Mutating a minibinder against a surface-adhesin protein E-like target

The target is a protein from Enterobacterales that contains a surface-adhesin protein E-like domain, and the sequence shown may be just one domain of it. Its binding site spans strands, helices and the loops between them.

Target sequence: MKPLLMIIAIALVTGCAPQTQKVENKPPHMAKLVDNKELTTYLSFESLSLYNGNPHLRQFYLINNYKQPSVISKDKGITIRSSHAINVVNCERLERAIFDRVYFSETFGKGKVIAKRESIGQWESFPENSIAGIIREMVCKIPAEKLKNLSLKNDQQPLID

The starting design is a minibinder of 63 residues in four helices: DEDEELLDGMSAENLEKFKKNLAEFINGPEFVEAVDKLGLTPEEKAALYRFGEHVRKKFFLNQ

Backbone model:
Amino acid sequence: MKPLLMIIAIALVTGCAPQTQKVENKPPHMAKLVDNKELTTYLSFESLSLYNGNPHLRQFYLINNYKQPSVISKDKGITIRSSHAINVVNCERLERAIFDRVYFSETFGKGKVIAKRESIGQWESFPENSIAGIIREMVCKIPAEKLKNLSLKNDQQPLID
Amino acid sequence: DEDEELLDGMSAENLEKFKKNLAEFINGPEFVEAVDKLGLTPEEKAALYRFGEHVRKKFFLNQ
């Protein structure tokens, strides 16, 4: 008798290698902002909230999915596939701050926290006719009283320091 | 930070791609769903949808 079924099952297991890109399902309510050769950037509407309860400040994650994963440690299996940072825009002035970047092993800020770049954000001006300017206009049209005051800080210990 | 160059960019090509992506999202079901969760009044929702139409219209006019 020929064990044909076992051969087919083995072949299916070995057929995955050429497919390359590991892209998980996109979480809901994420707007794709940029898609270039290096990365795809998303704005997470789920994260959109007041920064420190301030009615003039909007915070949100921007999430970068990298098209070329960074292999940090091959023998430990540590690879970076995405990051997010906290973005804050001021609805009264053309200013923003970007801080607390967190790097993840999977796309869309999923998997293990690999590394962090914690920082104190600085207010920096930006051109009104820019990607940042258009994002600010959109998020500032939402009344402050309709937004929650969330904490976006990631408290997980990173695998590397 | 790596987002600064991207977000402050004024390249016509990058702005056009961004406006296209944003217009597609604002006209899609995910944006409607996200907006509905906020409990906005009809007037507040209309302001957001007018912004979405403004982005779409500017995308195709001459830039």
């Amino acid at each position: 008798m020929k064990p044909l079924l076992m051969i087919i099952a083995i072949a299916l297991v070995t057929g995955c290698a050429p497919q390359t890109q590991k892209v998980e399902n996109k979480p809901p309510h994420m707007a794709k902002l940029v898609d270039n050769k290096e990365l795809t950037t998303y704005l997470s509407f789920e994260s959109l909230s007041l920064y420190n309860g301030n009615p003039h400040l909007r915070q949100f994650y921007l999430i970068n999915n990298y098209k070329q994963p960074s292999v940090i440690s091959k023998d430990k299996g540590i690879t970076i596939r995405s990051s997010h940072a906290i973005n804050v825009v001021n609805c009264e002035r053309l200013e923003r701050a970007i801080f607390d970047r967190v790097y993840f092993s999977e796309t869309f800020g999923k998997g293990k926290v690999i590394a962090k770049r914690e920082s104190i954000g600085q207010w920096e001006s930006f051109p009104e006719n820019s990607i940042a300017g258009i994002i600010r206009e959109m998020v500032c049209k939402i009344p402050a009283e309709k937004l929650k005051n969330l904490s976006l800080k990631n408290d997980q210990q990173p695998l590397i320091d | 930070d790596e987002d600064e160059e991207l977000l402050d960019g004024m390249s016509a090509e990058n702005l056009e791609k961004f406006k296209k992506n944003l217009a597609e999202f604002i006209n899609g079901p995910e944006f409607v769903e996200a907006v509905d969760k906020l409990g906005l009044t009809p007037e507040e929702k209309a302001a957001l949808y007018r912004f979405g139409e403004h982005v779409r219209k500017k995308f195709f006019l001459n830039q």

All structures and outcomes here come from computation, not from measured affinities. Each variant adds mutations to the current lead, the best binder so far, and they are carried forward only if the variant improves on it.

With leucine 7 to asparagine and aspartate 8 to asparagine, the binder is predicted to grip the target far worse. In helix 1, Leu7 lies against target Leu62 and makes backbone hydrogen bonds to target Ile131 and Ala132. Asn7 turns instead to target Arg96 and Glu124, while position 8 loses its salt bridge to that arginine. Removing a hydrophobic anchor is a plausible cause.

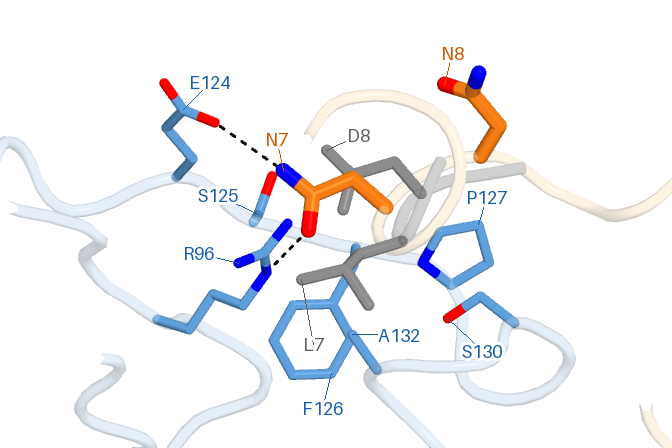
Leucine 7 and aspartate 8 to asparagine, near target Arg96, Glu124 and Phe126, with old side chains gray, new ones orange and target residues blue. In every panel, a dashed line is a polar contact in that particular model; the text counts only contacts that most of the models share.

Changing methionine 10 to glutamine, phenylalanine 31 to tyrosine and leucine 48 to valine seems to hurt predicted binding badly. Loop residue 10 leaves target Pro127 and Ser130 for Ile131. In helix 4, the shorter Val48 loses target Ile142 and only grazes Lys141. Tyr31 keeps the contact with target Phe45, so lost packing at the other two positions is the more visible cost.

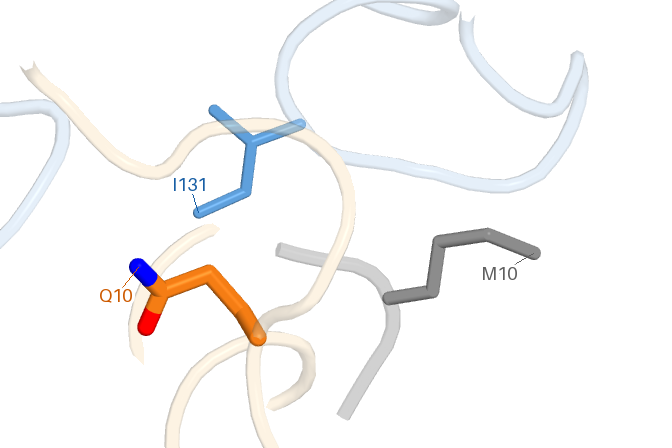
Methionine 10 to glutamine beside target Ile131, with the old binder laid onto the new pose.

The variant with glutamate 30 to aspartate and alanine 34 to phenylalanine is expected to bind about as well as the current lead. In helix 3, Asp30 holds on to target His29 but loses the salt bridge to target Lys26, while the larger Phe34 reaches target Phe45. Gain and loss may cancel, and neither mutation is kept.

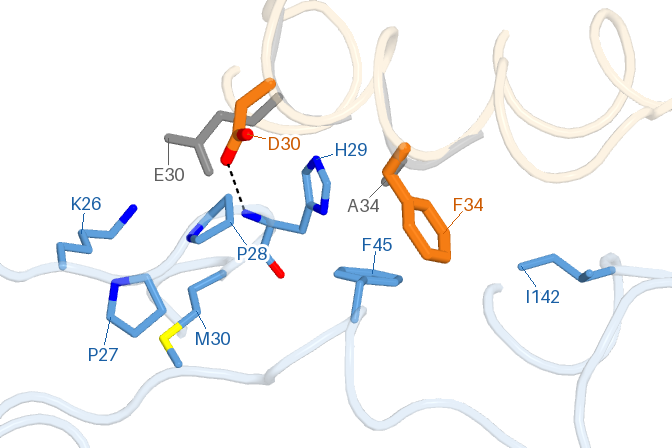
Glutamate 30 to aspartate and alanine 34 to phenylalanine, near target Lys26, His29 and Phe45.

Assessed with glutamate 4, leucine 40 and phenylalanine 51 all changed to lysine, the binder falls far below the current lead in predicted binding. Position 4 no longer sets a like charge beside target Glu124, but none of the lysines finds a firm partner. Leu40's contact with target Lys146 disappears, as does Phe51's seat on target Glu137, Met138 and Lys141, and the binder shifts position.

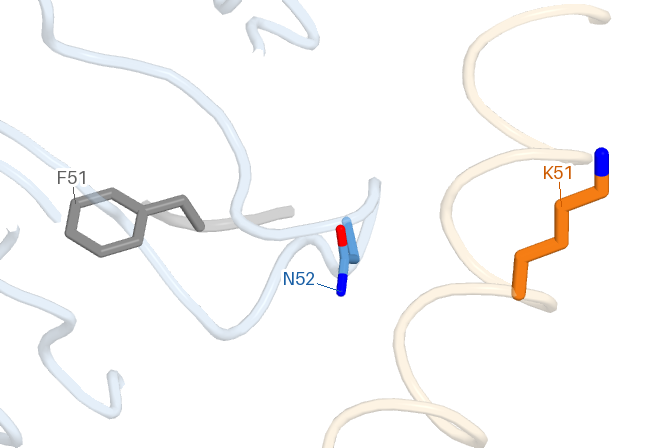
Phenylalanine 51 to lysine, shown with target Asn52 and the old binder laid onto the new pose.

With leucine 15 to asparagine, phenylalanine 25 to tryptophan and leucine 38 to aspartate, the modelled grip is far weaker. The binder cannot be placed reliably, so only the old contacts offer clues. Leu15 and Leu38 cover target Ile131 and Ile142, greasy surfaces that probably suit polar replacements poorly. Tryptophan may also be too bulky for Phe25's place against target His29, Met30, Ala31 and Phe45.

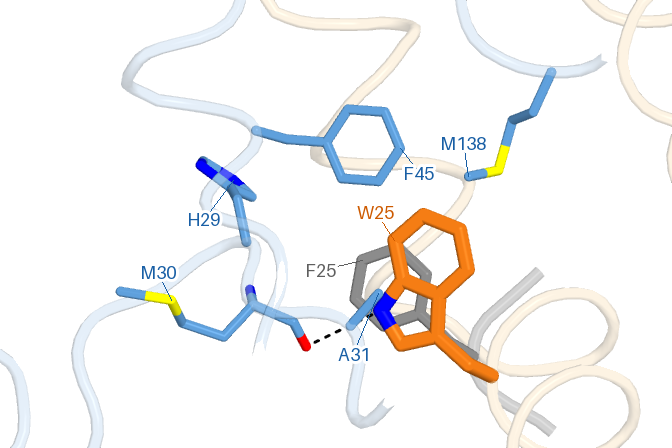
Phenylalanine 25 to tryptophan, near target His29, Met30, Ala31 and Phe45.

Changing glutamate 4 to tyrosine, leucine 15 to tyrosine and alanine 34 to methionine appears to hurt in the model. Tyr4 finds no lasting partner, and Met34 adds contact with target Phe45. In helix 2, Tyr15 hydrogen-bonds to target Asn129 but gives up Ser130 and Ile131, perhaps a poor exchange for leucine's hydrophobic packing.

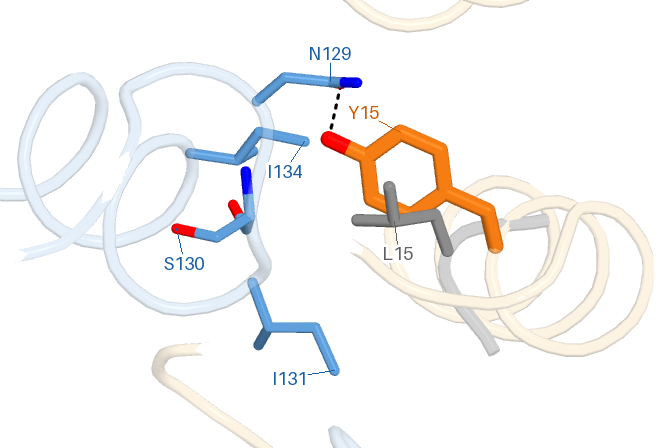
Leucine 15 to tyrosine, near target Asn129, Ser130 and Ile131.

The variant with methionine 10 to leucine and leucine 15 to alanine is predicted to be less able to bind. Leu10 settles along target Asn129, Ser130 and Ile131, but Ala15 seems too short to reach the surface. The binder's N-terminal end also rearranges, and its Leu7 leaves target Leu62.

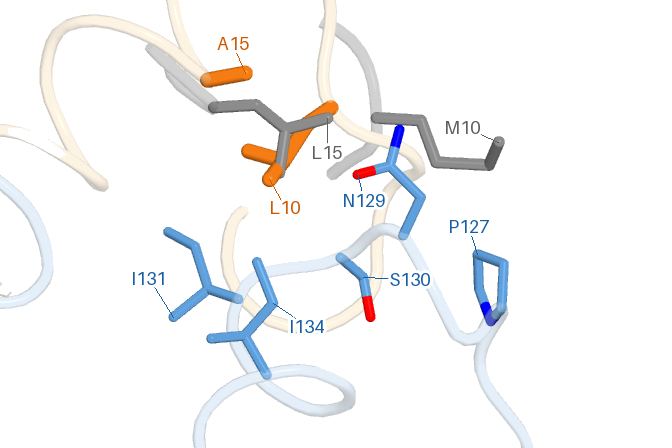
Methionine 10 to leucine and leucine 15 to alanine, near target Pro127, Asn129, Ser130 and Ile131.

Assessed with glutamate 33 to leucine and leucine 38 to lysine, the binder is computed to underperform the current lead. Leu33 still touches target His29 but cannot hydrogen-bond through its side chain. Lys38 leaves target Ile142 and bonds to the target backbone at Phe45 and Leu48. Those new bonds apparently do not repay the losses.

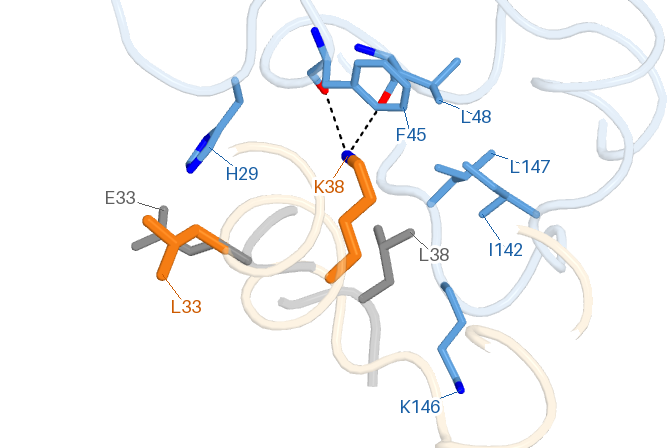
Leucine 38 to lysine and glutamate 33 to leucine, near target His29, Phe45, Leu48 and Ile142.

With glutamate 4 to aspartate, glycine 9 to serine and valine 55 to leucine, the binder is predicted to grip better. Where Glu4 sits near the like charge of target Glu124, the shorter Asp4 meets target Ile98 and forms a salt bridge with Arg101. Ser9 gains a backbone hydrogen bond to target Ile131, and Leu55 brushes target Ile134. Any of the three may contribute, and this variant becomes the current lead.

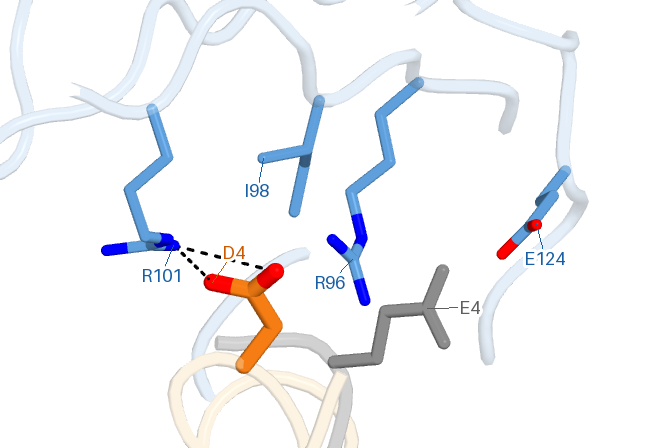
Glutamate 4 to aspartate, near target Arg96, Ile98, Arg101 and Glu124.

Changing leucine 6 to methionine, asparagine 14 to isoleucine and leucine 22 to valine seems to weaken predicted binding sharply. Ile14 gains packing against target Ile131, but Met6 only skims target Val34, and the shorter Val22 hardly reaches target Met138. Two loosened hydrophobic contacts may outweigh the new one.

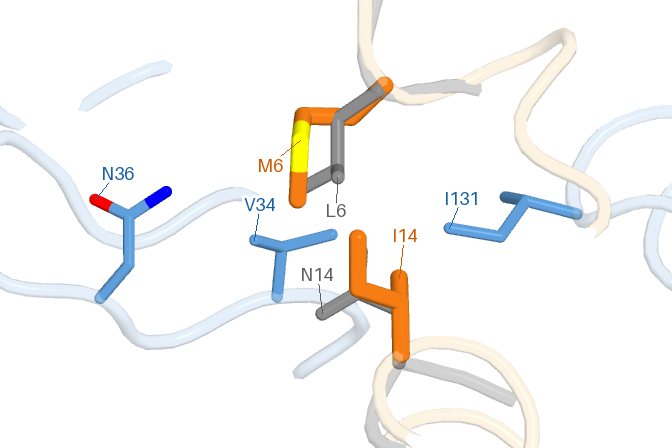
Leucine 6 to methionine and asparagine 14 to isoleucine, near target Val34, Asn36 and Ile131.

The variant with methionine 10 to tryptophan, leucine 15 to asparagine and alanine 47 to aspartate is expected to be far less able to bind. Trp10 moves onto target Leu62, Ile131 and Ala132, apparently competing with the binder's own Leu7, which loses its backbone hydrogen bonds there. Asn15 retains little of leucine's packing, and Asp47 has no stable partner. A large side chain can gain contacts at its neighbours' expense.

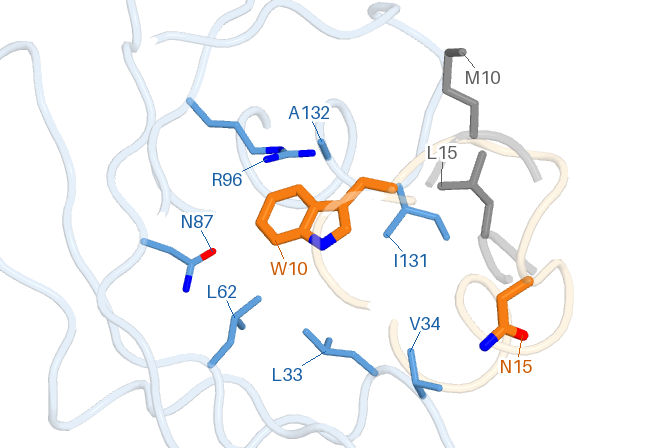
Methionine 10 to tryptophan and leucine 15 to asparagine, near target Leu62, Ile131 and Ala132, with the old binder laid onto the new pose.

Assessed with methionine 10 to leucine, lysine 19 to leucine and phenylalanine 51 to isoleucine, the binder is predicted to trail the current lead by a wide margin. Leu19 preserves the contact with target Ile134. However, Leu10 loses target Asn129 and Ser130, and neighbouring Ser9 loses its backbone bond. Ile51 drops target Glu137, perhaps because a branched chain covers less of that helix than a flat ring.

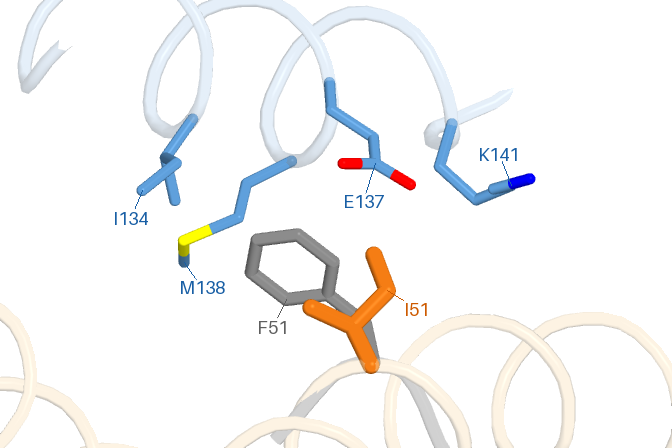
Phenylalanine 51 to isoleucine, near target Glu137, Met138 and Lys141.

With lysine 19 to phenylalanine and glutamate 44 to aspartate, the computed grip is much worse. Phe19 rests on target Ile134 as lysine does. In helix 4, Asp44 keeps target Pro143 but loses the salt bridge to Lys146, probably for lack of reach. That is the only evident loss, and it may not explain so large a drop.

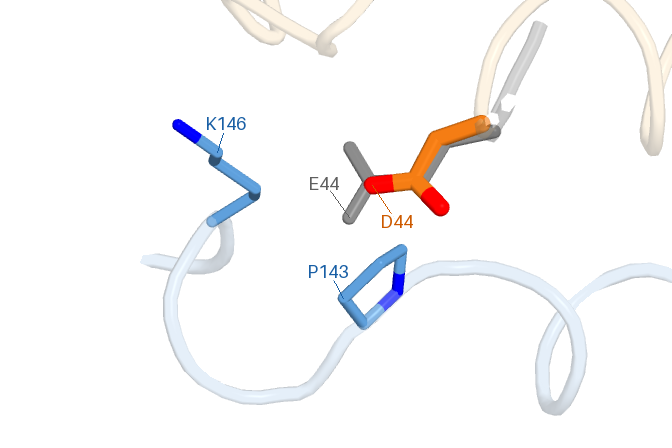
Glutamate 44 to aspartate, near target Pro143 and Lys146.

Changing aspartate 8 to asparagine and phenylalanine 18 to leucine seems to help predicted binding. Asn8 holds target Arg96 by a hydrogen bond in place of a salt bridge, and Leu18 keeps target Leu33, Ile131 and Ile134 while releasing Ile135. These contacts do not explain the gain, though elsewhere binder Glu2 recovers hydrogen bonds to target Asn64 and Tyr66. Both mutations join the current lead, which suggests that losing Leu7 is the larger problem in the earlier variant containing Asn8.

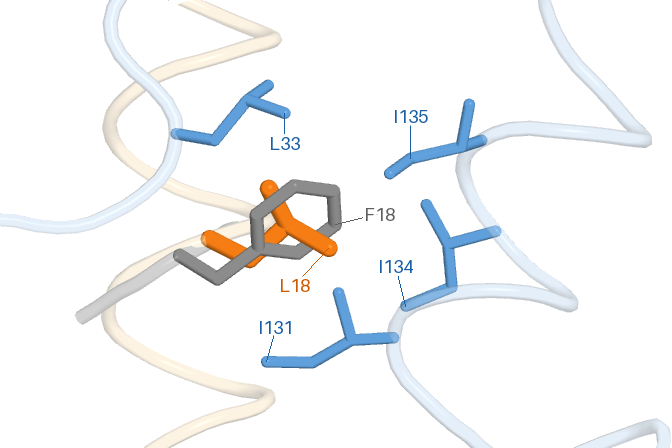
Phenylalanine 18 to leucine, near target Leu33, Ile131, Ile134 and Ile135.

The variant with methionine 10 to leucine, asparagine 21 to leucine and glutamate 30 to lysine is predicted to be much less able to bind. No trustworthy model of the complex emerges. Judging from the current lead, Leu21 would forfeit a hydrogen bond to the backbone of target Leu33, and Lys30 would replace attraction to target Lys26 with repulsion.

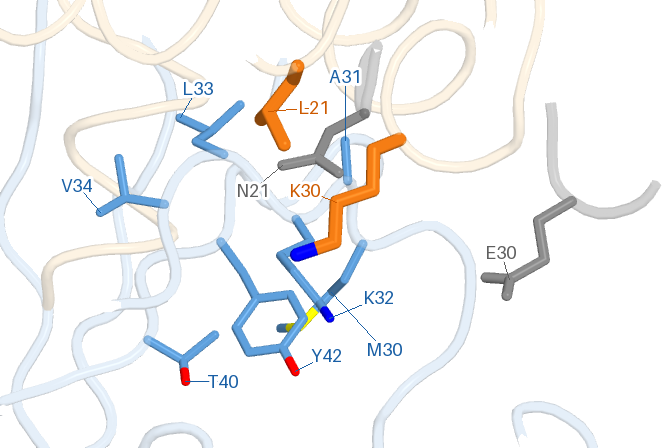
Glutamate 30 to lysine and asparagine 21 to leucine, near target Met30, Lys32 and Leu33, with the variant laid onto the earlier design's pose.

Assessed with lysine 17 to glutamate, lysine 19 to tyrosine and histidine 54 to lysine, the binder is computed to outperform the current lead. Glu17 lies against target Val34 and Asp35 and bonds to the latter's backbone, while Lys54 forms a salt bridge with target Glu137. Tyr19 stays on target Ile134. Recruiting the previously idle positions 17 and 54 is the likely benefit, and all three mutations are carried forward.

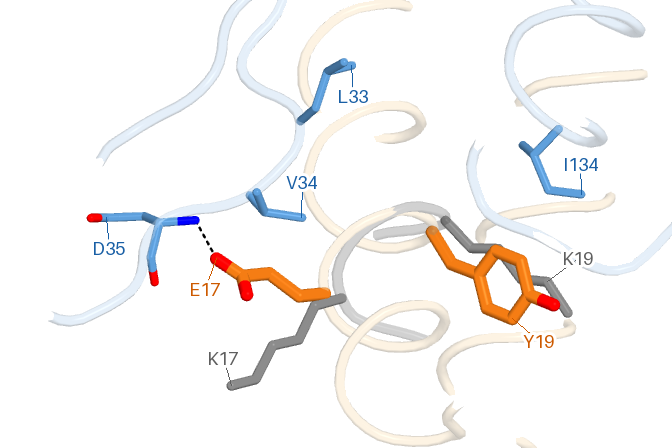
Lysine 17 to glutamate and lysine 19 to tyrosine, near target Val34, Asp35 and Ile134.

With asparagine 8 to valine, asparagine 14 to valine and alanine 47 to asparagine, the binder is predicted to grip worse. Val8 has no polar side chain to offer target Arg96, Val14 loses target Ile131, and position 47 remains peripheral. Binder Leu7 also slips off target Leu62 and Ile98, hinting that a polar residue at position 8 helps seat helix 1.

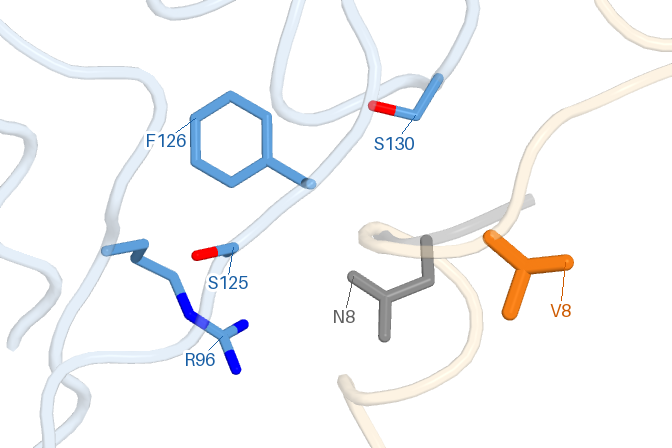
Asparagine 8 to valine, near target Arg96, Phe126 and Ser130.

Changing glutamate 17 to serine, glutamate 30 to arginine and phenylalanine 51 to isoleucine appears to hurt modelled binding. Ser17 no longer reaches target Asp35, Arg30 cannot pair with target Lys26, and Ile51 loses target Met138. Each mutation removes something, so their shares of the decline cannot be separated.

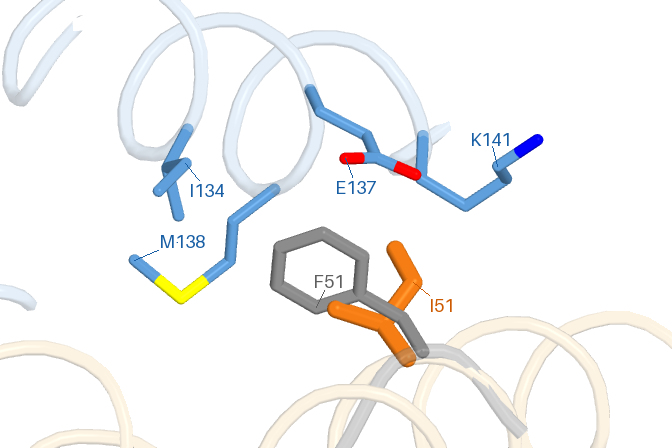
Phenylalanine 51 to isoleucine, beside target Ile134, Glu137, Met138 and Lys141.

The variant with glutamate 2 to aspartate, isoleucine 26 to valine and leucine 40 to phenylalanine is expected to bind less well. Val26 meets target Met138, and Phe40 spreads onto target Ile142 and Pro143. Asp2, however, abandons target Asn64, Tyr66 and Arg101 for Tyr103 and Arg117. Glutamate's extra length may be needed for the original polar network.

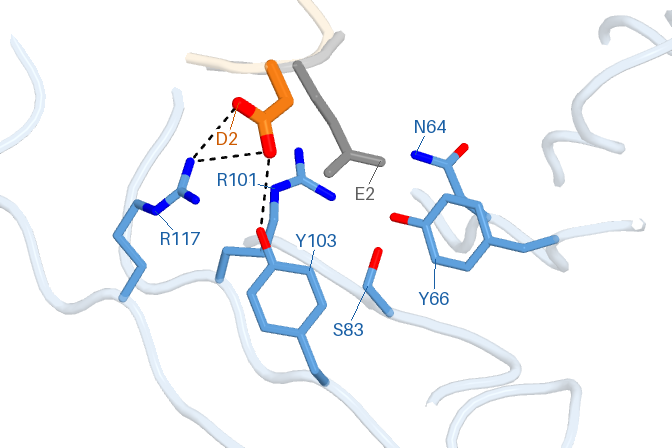
Glutamate 2 to aspartate, near target Asn64, Tyr66, Arg101, Tyr103 and Arg117.

The best design overall carries Asp4, Asn8, Ser9, Glu17, Leu18, Tyr19, Lys54 and Leu55. It is predicted to bind far better than the starting design, and its interface is modelled with confidence.

Final sequence: DEDDELLNSMSAENLEELYKNLAEFINGPEFVEAVDKLGLTPEEKAALYRFGEKLRKKFFLNQ

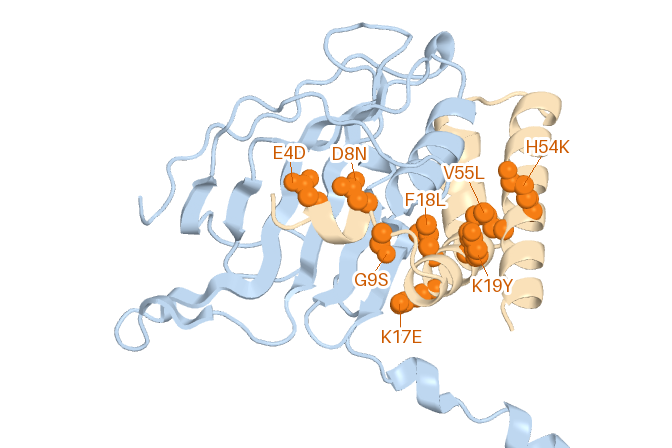
The final complex, with the target pale blue, the binder pale orange and side chains that differ from the start as orange spheres.

For this target, the predictions favor a binder with a hydrophobic middle and well-matched polar edges. Binder Leu7 covers target Leu62 and Ile98, while Met10 follows the target loop from Pro127 to Ser130. Leucines at binder positions 15, 18 and 22 meet target Leu33, Ile131, Ile134 and Met138, and those at 38 and 48 meet target Ile142. Phenylalanine is favored at 25 and 51, against target Phe45 and Met138 respectively.

At the edges, the models favor an acidic N-terminus and a hydrogen-bonding residue 8 facing target Arg96 and Arg101. They also favor glutamates at 17, 30 and 44, reaching the target's Asp35 backbone, Lys26 and Lys146, and a lysine at 54 for target Glu137.

The predictions argue against shrinking the packing leucines or making them polar, replacing Met10 or Phe51, putting a positive charge at 30, and shortening the glutamates at 2 and 44. Because every variant combines mutations, these preferences are inferences, and they are firmest where the pattern recurs, at binder positions 10, 15 and 51.